# Fitting an antibody to the strands of NapD

The target is the Escherichia coli chaperone NapD: MHTNWQVCSLVVQAKSERISDISTQLNAFPGCEVAVSDAPSGQLIVVVEAEDSETLIQTIESVRNVEGVLAVSLVYHQQEEQGEETP

The starting binder is an antibody Fv: VH: EVQLVESGGGLVKPGGSLRLSCAASGFTVSNSIMHWVRQTPEKRLEWVATILPSGRRTYFPDSVKGRFTISRDNAKNSLYLQMNSLRAEDTAVYYCARETFYFSDGGIELDVVWGQGTTVTVSS VL: DIVMTQTPLSLSVTPGQPASISCKSSQRLNENSILDLLNWYLQKPGQSPQLLIYYASNRASGVPDRFSGSGSGTDFTLKISRVEAEDVGVYYCMQDLITSGTFGGGTKVEIK

In silico complex, binder last:
């Protein structure tokens, strides 16, 4: 069995007053962690993991749809072919 | 003033274990992306571990995966590298590092601060 | 896996003269990214590495403007417009993926 594990990071721009609430929401998403946030500039760096690229894309779209998020830009995307998973 | 001080290095036989420590000051470890990077006797630099601010997400290259563990103690503001099943090729100076992002009108700025290093020698 | 290849392995430079170091990636860096995730570090004798250039072309805080970085994709260059005695040491490029990273093999710069 071959897992197509995905890891990426995002730069998220959001309304400054919403950063705390957005951080809480993003940290609750499966595979998501807010690694850095900066309320004055309205920016976050978010690491996203997923079992495949479809799930990764769906998570990124969920991030875009959080109220107060203004833009989402991909910083990097790493695909890990060698994941171990037993059926 | 940001400072990182590694300790716990030493001489160990192949198959042995060591636990490295990194004492941090001037910042909070739990709010930071932290890494371990090693420098071999040939002066090559190799990334060996990353821990994200939550402490729950950790990353390792295949060369050490399953043998090394990264962790931290927020009360002591310290980072750790547990190294098991050590091999001769693990001989290196081990650095901890803090990766920080600053946001400005000009975009995203990066800073990376390294400690002084602690030496690990794996030899019969 | 990504391999970062630096050339030359060493440079011997007359003070005041320029120096140029190449870093080539075995794969395109971040073709879907808004950032070229390529950093340059200098390790002076007896010291830890210190960040010089981040994201291919941005100087880190306190780094003199005689240092400049350029390139994208697979080919990156660090230039020192006028080498000074304090610039001696080993220069490393690094692809920094935040959760992982790969260093080049290093370029030793000496004065003479």
């Amino acid at each position: 069995m071959h897992t197509n594990w995905q890891v990426c990071s995002l730069v998220v721009q959001a309304k400054s007053e919403r950063i705390s609430d957005i951080s809480t929401q993003l940290n609750a998403f499966p595979g998501c962690e807010v690694a850095v946030s900066d309320a004055p500039s309205g920016q976050l760096i978010v690491v996203v993991e997923a079992e495949d690229s479809e799930t990764l894309i769906q998570t990124i779209e969920s991030v875009r749809n959080v109220e107060g998020v203004l833009a989402v830009s991909l910083v990097y995307h790493q695909q890990e072919e060698q994941g171990e998973e037993t059926p | 003033e940001v400072q990182l001080v590694e300790s716990g290095g030493g001489l160990v036989k192949p198959g042995g274990s060591l636990r490295l420590s990194c004492a941090a000051s001037g910042f909070t470890v739990s709010n930071s992306i932290m890494h371990w990077v090693r420098q071999t006797p040939e002066k090559r630099l190799e990334w060996v571990a990353t821990i994200l601010p939550s402490g729950r997400r950790t990353y390792f290259p295949d060369s050490v995966k399953g043998r090394f563990t990264i962790s931290r103690d927020n009360a002591k503001n310290s980072l750790y590298l547990q190294m098991n099943s050590l091999r001769a090729e693990d001989t290196a100076v081990y650095y901890c590092a803090r990766e920080t992002f600053y946001f400005s009108d000009g975009g995203i700025e990066l800073d990376v601060v390294w400690g002084q290093g602690t030496t690990v020698t794996v030899s019969s | 896996d990504i391999v970062m290849t630096q050339t030359p392995l060493s440079l011997s430079v007359t003070p005041g003269q320029p120096a140029s170091i190449s870093c080539k990636s075995s794969q395109r860096l971040n073709e879907n990214s808004i950032l070229d995730l390529l950093n340059w570090y200098l390790q002076k004798p007896g010291q830890s590495p210190q960040l010089l250039i981040y994201y291919a072309s941005n100087r880190a805080s306190g780094v003199p403007d005689r240092f400049s970085g350029s390139g994208s994709g697979t080919d990156f260059t660090l230039k020192i417009s006028r080498v000074e005695a304090e610039d001696v040491g080993v220069y490393y490029c690094m692809q920094d993926l935040i959760t992982s990273g790969t260093f080049g093999g290093g370029t030793k710069v000496e004065i003479k």

The site lies mostly on NapD's strands, where hydrophobic V11, A35, V36, I45, V47 and V75 are joined by Y76 and acidic E33 and E49. All structures and outcomes here are computational predictions, with nothing measured. Numbering is sequential along each chain, and residues without a chain label belong to NapD.

## The acidic patch and the L74–H77 strand

Heavy-chain R57 forms salt bridges with E33 and E49, light-chain L29 has no steady contact, and light-chain S33 hydrogen-bonds to V75's backbone. What follows from heavy-chain R57→S + light-chain L29→Q + S33→A?

The modelled interface improves, making this variant the incumbent, the design on which further swaps are made. The new serine hydrogen-bonds to E33, heavy-chain R56 takes over a bond to C32's backbone, and light-chain N30 settles against L74 and H77. Neighbours apparently compensate for the lost salt bridges.

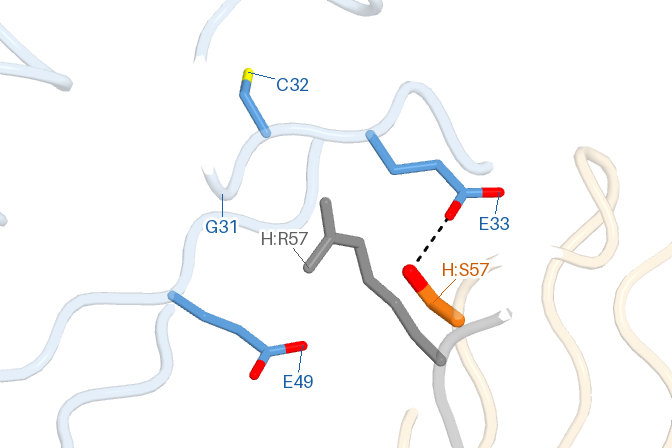
Heavy-chain R57→S beside G31, C32, E33 and E49, with the old side chain gray, the new orange and the target's residues blue. These views use one predicted model apiece and draw its polar contacts as dashes; the text goes by what most predictions agree on, which may be fewer bonds.

Light-chain N30 touches L74 and H77, and light-chain L97 rests on Y76. How does light-chain N30→D + E31→P + A33→L + L97→G fare?

The modelled interface deteriorates. Aspartate bonds to H77, leucine covers L74 through Y76, and glycine's backbone bonds to S9. However, heavy-chain F101 and F103 both lose V36, which may outweigh those gains.

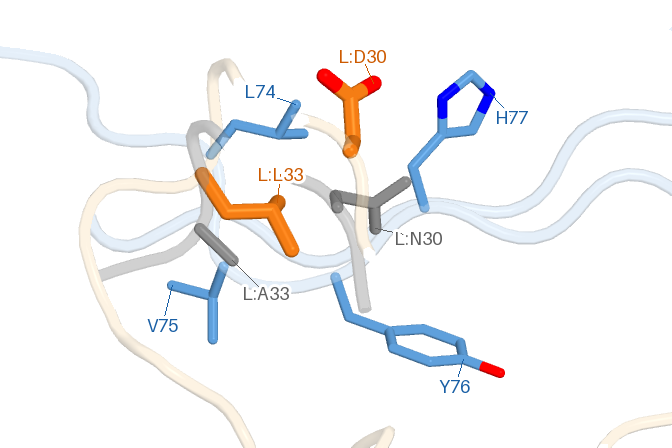
Light-chain N30→D + A33→L beside L74, V75, Y76 and H77.

## The hydrophobic face around I45 and V47

What about light-chain L97→G + I98→L + T99→V, where the old residues respectively touch Y76, graze I45 and lean on V47?

The modelled interface holds level, so the incumbent stays. Valine keeps V47 while the other two make only glancing contacts, suggesting little extra burial.

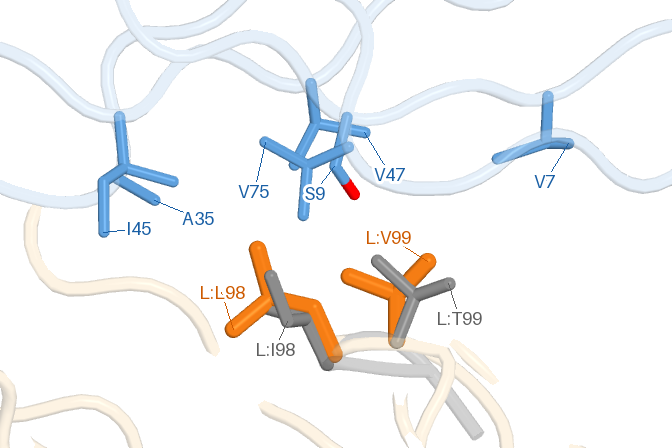
Light-chain I98→L + T99→V near S9, A35, I45 and V47.

Heavy-chain I33 meets A35, while heavy-chain F101 and F103 cover V36 and I45. What happens with heavy-chain I33→Y + F101→V + F103→L + light-chain Q95→M?

The modelled interface deteriorates sharply, and the antibody cannot be placed reliably. Removing both rings from a hydrophobic patch is a plausible cause, though no swap is isolated.

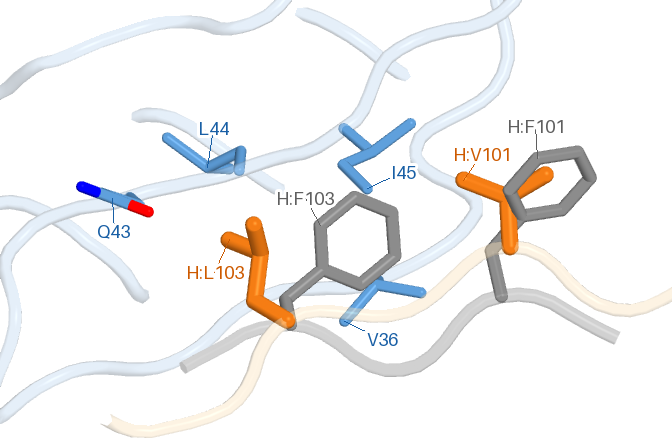
Heavy-chain F101→V + F103→L near V36, Q43 and I45, with the old binder laid onto the new pose.

Heavy-chain S54 bonds to E33, and heavy-chain R56 to the backbones of N27 and C32. Where does heavy-chain S54→H + R56→N + F101→L lead?

Little changes overall, and the incumbent remains. Histidine and asparagine only brush E33, but heavy-chain G55 gains a backbone bond to it. Leucine retains V36 and I45, so this particular ring seems replaceable.

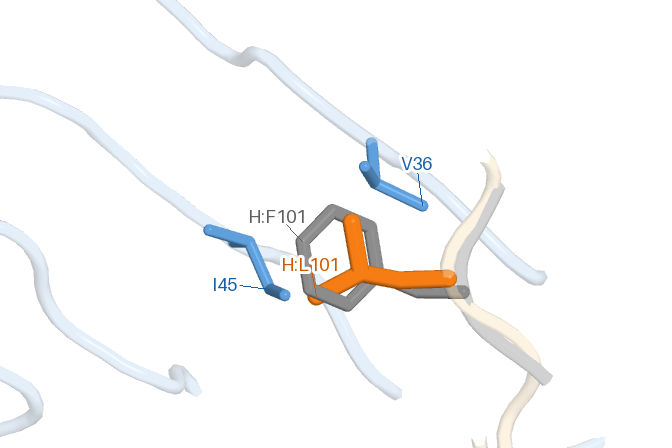
Heavy-chain F101→L beside V36 and I45.

Light-chain I34 pairs backbone to backbone with L74, and light-chain T99 touches V47. What comes of heavy-chain F101→Q + light-chain N32→T + I34→V + T99→F?

Here the modelled interface deteriorates. Phenylalanine reaches V7, C8, V47 and Q78, but the L74 pairing disappears and polar glutamine lies against V36 and I45. Either could cost more than the added packing returns.

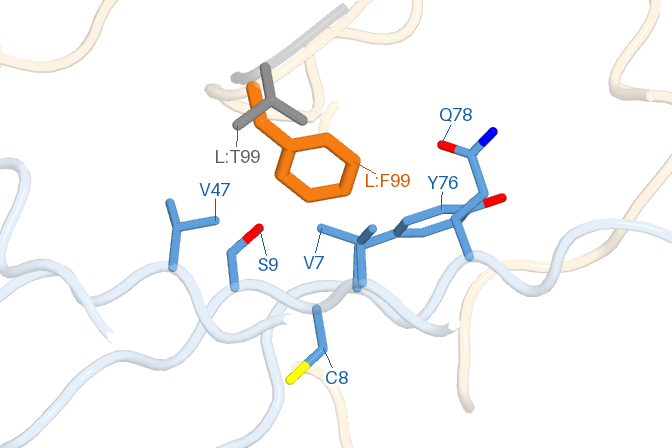
Light-chain T99→F among V7, C8, V47 and Q78.

Heavy-chain F103 spans V36, D38, Q43 and I45, whereas light-chain N32 and A33 merely graze L74. How about heavy-chain F103→L + light-chain N32→D + A33→L?

The deterioration is severe, leaving no dependable pose. Suspicion falls on the lost ring, since the same light-chain leucine appears earlier without such a collapse, although the aspartate could contribute.

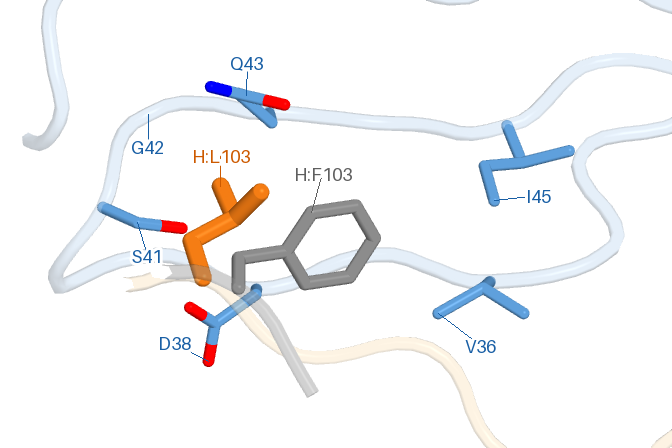
Heavy-chain F103→L beside V36, D38, Q43 and I45.

## The polar contacts at E33 and E49

Heavy-chain S57 bonds to E33, and light-chain T99 sits on V47. What does heavy-chain S57→N + light-chain N32→G + T99→V do?

The modelled interface deteriorates although each replacement keeps its partner. The cost may be indirect, as heavy-chain F103 loses I45 and heavy-chain S54 stops packing against E33.

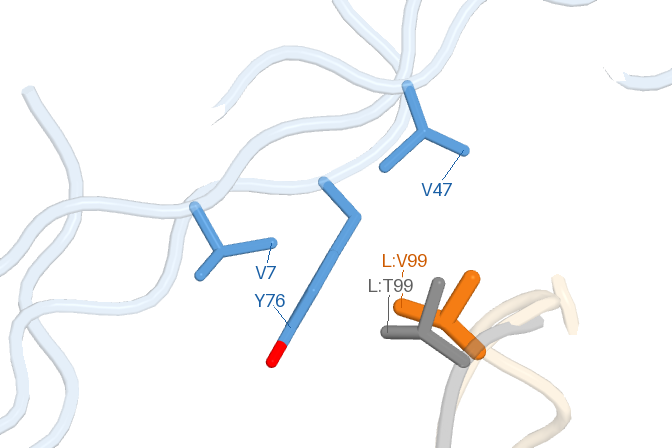
Light-chain T99→V near V7, V47 and Y76.

Heavy-chain Y59 bonds to E49, and heavy-chain F103 lies over V36 and I45. What is the effect of heavy-chain Y59→H + F103→S + light-chain Q29→F + A33→Y?

The modelled interface deteriorates badly, with no trustworthy placement. Small, polar serine probably cannot fill the ring's space, though the other swaps may share responsibility.

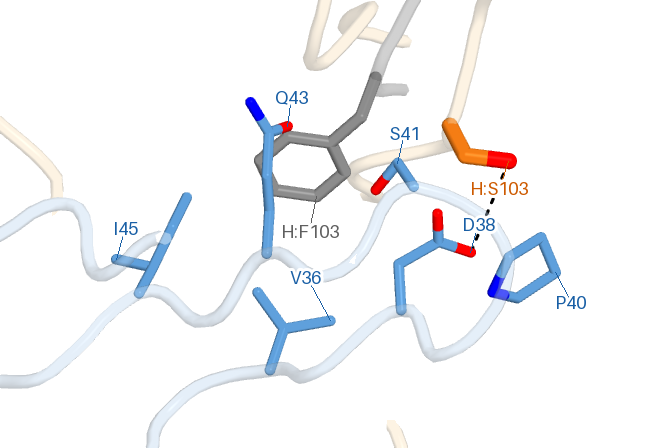
Heavy-chain F103→S beside V36, D38, Q43 and I45.

Heavy-chain Y102 has no steady partner, and light-chain A33 skims L74 and V75. What of heavy-chain Y102→E + light-chain A33→S + T99→V?

Again the modelled interface deteriorates. Serine regains its bond to V75's backbone, but heavy-chain S54 loses its packing and backbone bond with E33. Added negative charge might also suit this acidic target poorly.

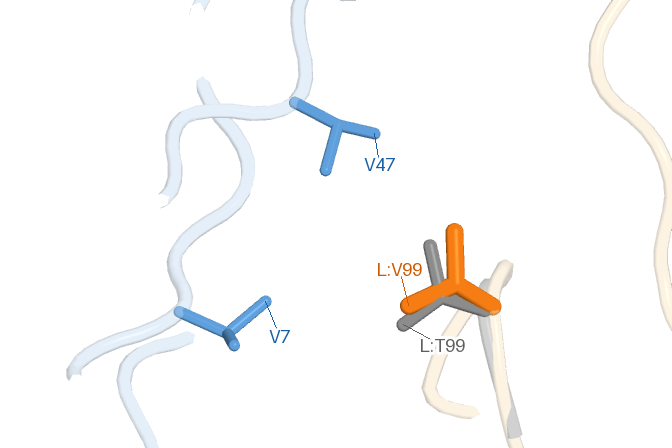
Light-chain T99→V beside V7 and V47.

## The light-chain loops around L74 and Y76

Light-chain N30 still holds L74 and H77, and light-chain L97 still meets Y76. How does light-chain N30→D + A33→L + L97→G + T99→V compare?

The modelled interface improves, and all four swaps enter the incumbent. In a shifted pose, glycine's backbone bonds to S9, light-chain I98 packs there too, and heavy-chain Y59 joins the valine on V47. Aspartate has no steady contact, and leucine only brushes L74 and Y76.

The second variant differs only in having light-chain E31→P in place of T99→V. Because that valine accompanies no gain elsewhere, the proline may be that variant's obstacle, or valine may help only in this combination.

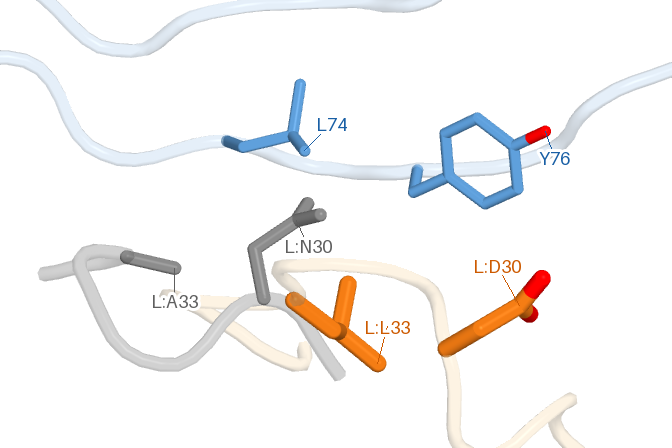
Light-chain N30→D + A33→L near L74 and Y76, with the old binder laid onto the new pose.

Light-chain L35 now touches V11, S73 and V75 and pairs with L74's backbone. What happens with heavy-chain G106→D + light-chain Q29→E + L35→F?

The modelled interface is essentially unchanged, and the swaps are left behind. Neither acid finds a steady partner, while phenylalanine keeps V11, V75 and the pairing, apparently doing leucine's job.

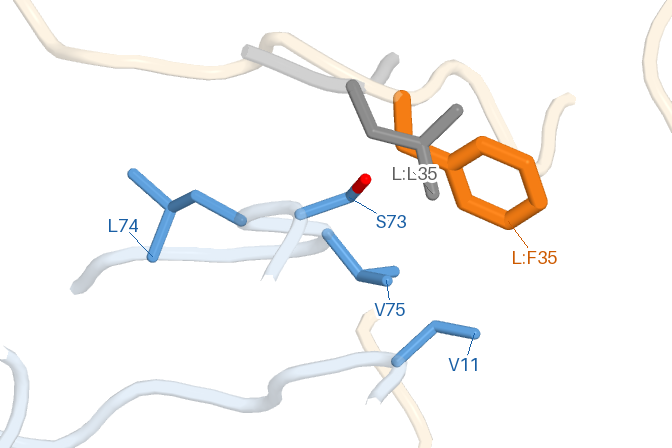
Light-chain L35→F beside V11, S73, L74 and V75.

Light-chain I98 rests against S9, I45 and V75. Where does heavy-chain D105→P + light-chain E31→P + L35→Y + I98→G take us?

The modelled interface deteriorates steeply as the pose moves. Tyrosine keeps only V75, and glycine scarcely reaches Y76. Lost hydrophobic bulk may be responsible, and the prolines, which make no steady contact, could distort their loops.

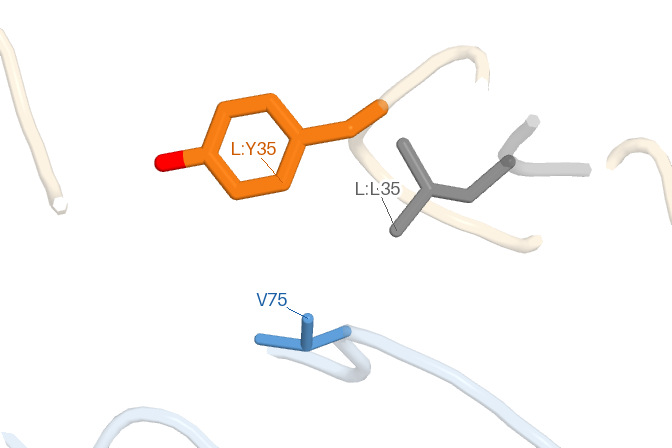
Light-chain L35→Y beside V75, with the old binder laid onto the new pose.

Light-chain L35 and L37 both contact V75, while heavy-chain V29 has no steady partner. What does heavy-chain V29→F + light-chain L35→Y + L37→P bring?

This variant improves the modelled interface and becomes the incumbent. Neither new aromatic residue steadily touches NapD, but proline packs against Y76, light-chain Q95 hydrogen-bonds to Y76, and light-chain I34 pairs with L74's backbone. The benefit plausibly comes from reseating the loop.

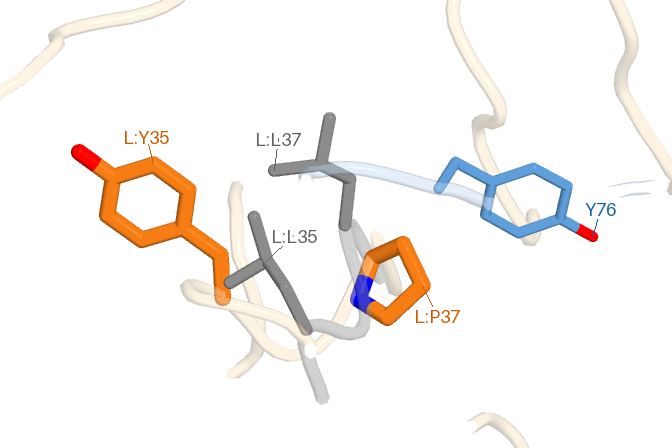
Light-chain L35→Y + L37→P near Y76, with the old binder laid onto the new pose.

Light-chain L33 now lies against L74 and Y76, and light-chain V99 against V47. How does heavy-chain F29→V + light-chain L33→A + Y35→F + V99→T turn out?

The modelled interface deteriorates. Phenylalanine reaches V75 and threonine keeps V47, but alanine only skims the strand and heavy-chain Y59 leaves V47. Thinner packing is a likely explanation.

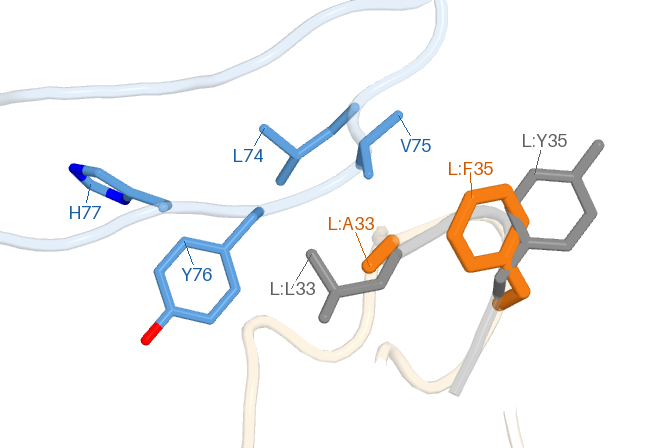
Light-chain L33→A + Y35→F beside L74, V75, Y76 and H77.

And light-chain Q29→W + D30→V + G97→I, replacing residues that respectively touch Y76, touch L74 and bond to S9?

A large deterioration follows, with a shifted pose. Isoleucine keeps the S9 bond and adds V75, valine moves to Y76 and Q78, and tryptophan makes only faint contact. The added bulk may displace the loops, as light-chain L33 loses L74.

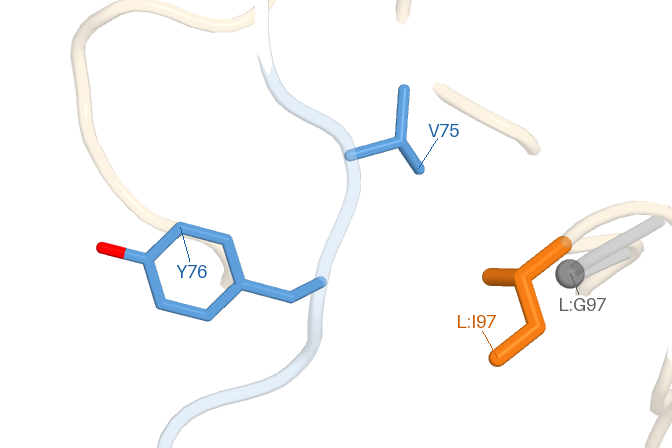
Light-chain G97→I beside V75 and Y76.

Heavy-chain I33 and F103 share V36, while light-chain Q29 and L33 share Y76. What results from heavy-chain I33→V + F103→L + light-chain Q29→W + L33→W?

The modelled interface deteriorates drastically, and no reliable pose emerges. The tryptophans may crowd the strand, but every variant replacing heavy-chain F103 ends this way.

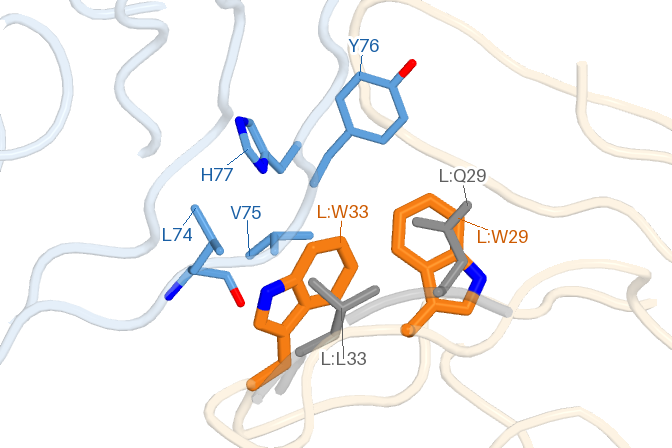
Light-chain Q29→W + L33→W near L74, V75, Y76 and H77.

## The whole interface

The best design is the incumbent formed by heavy-chain V29→F + light-chain L35→Y + L37→P. It also carries heavy-chain R57→S + light-chain L29→Q + N30→D + S33→L + L97→G + T99→V. Its interface is confidently modelled and greatly improved over the start.

Its sequence is: VH: EVQLVESGGGLVKPGGSLRLSCAASGFTFSNSIMHWVRQTPEKRLEWVATILPSGRSTYFPDSVKGRFTISRDNAKNSLYLQMNSLRAEDTAVYYCARETFYFSDGGIELDVVWGQGTTVTVSS VL: DIVMTQTPLSLSVTPGQPASISCKSSQRQDENLIYDPLNWYLQKPGQSPQLLIYYASNRASGVPDRFSGSGSGTDFTLKISRVEAEDVGVYYCMQDGIVSGTFGGGTKVEIK

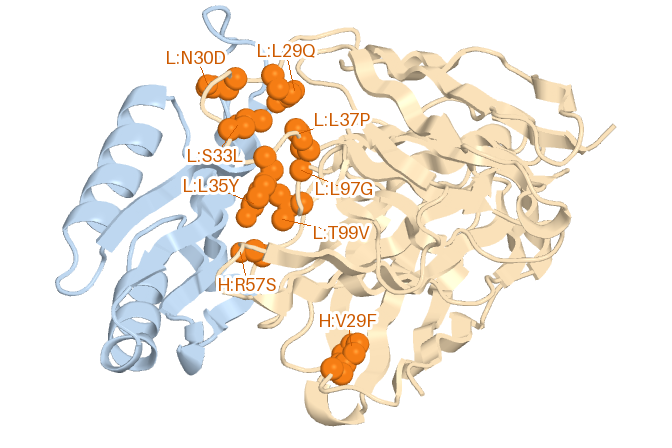
The final complex, with NapD pale blue, the binder pale orange and side chains that differ from the start as orange spheres.

What does NapD want from a binder? The predictions favor hydrophobic cover across its strands, most clearly phenylalanine at heavy-chain 103 over V36 and I45, although that position is never changed alone. Heavy-chain 101 appears to accept phenylalanine or leucine. Heavy-chain I33, L52 and Y59 and light-chain I98 and V99 extend the cover over A35, V47 and V75. At E33, the favored arrangement is small hydrogen-bonding side chains at heavy-chain 54 and 57, with a salt bridge from heavy-chain R56.

Along L74 to Y76, the predictions favor backbone pairing through light-chain I34, compact nonpolar packing from light-chain L33 and P37, and a hydrogen bond from light-chain Q95, while light-chain G97 offers its backbone to S9. They disfavor combinations that shrink heavy-chain 103, strip the side chain from light-chain 98, put large aromatics at light-chain 29 or place proline at light-chain 31.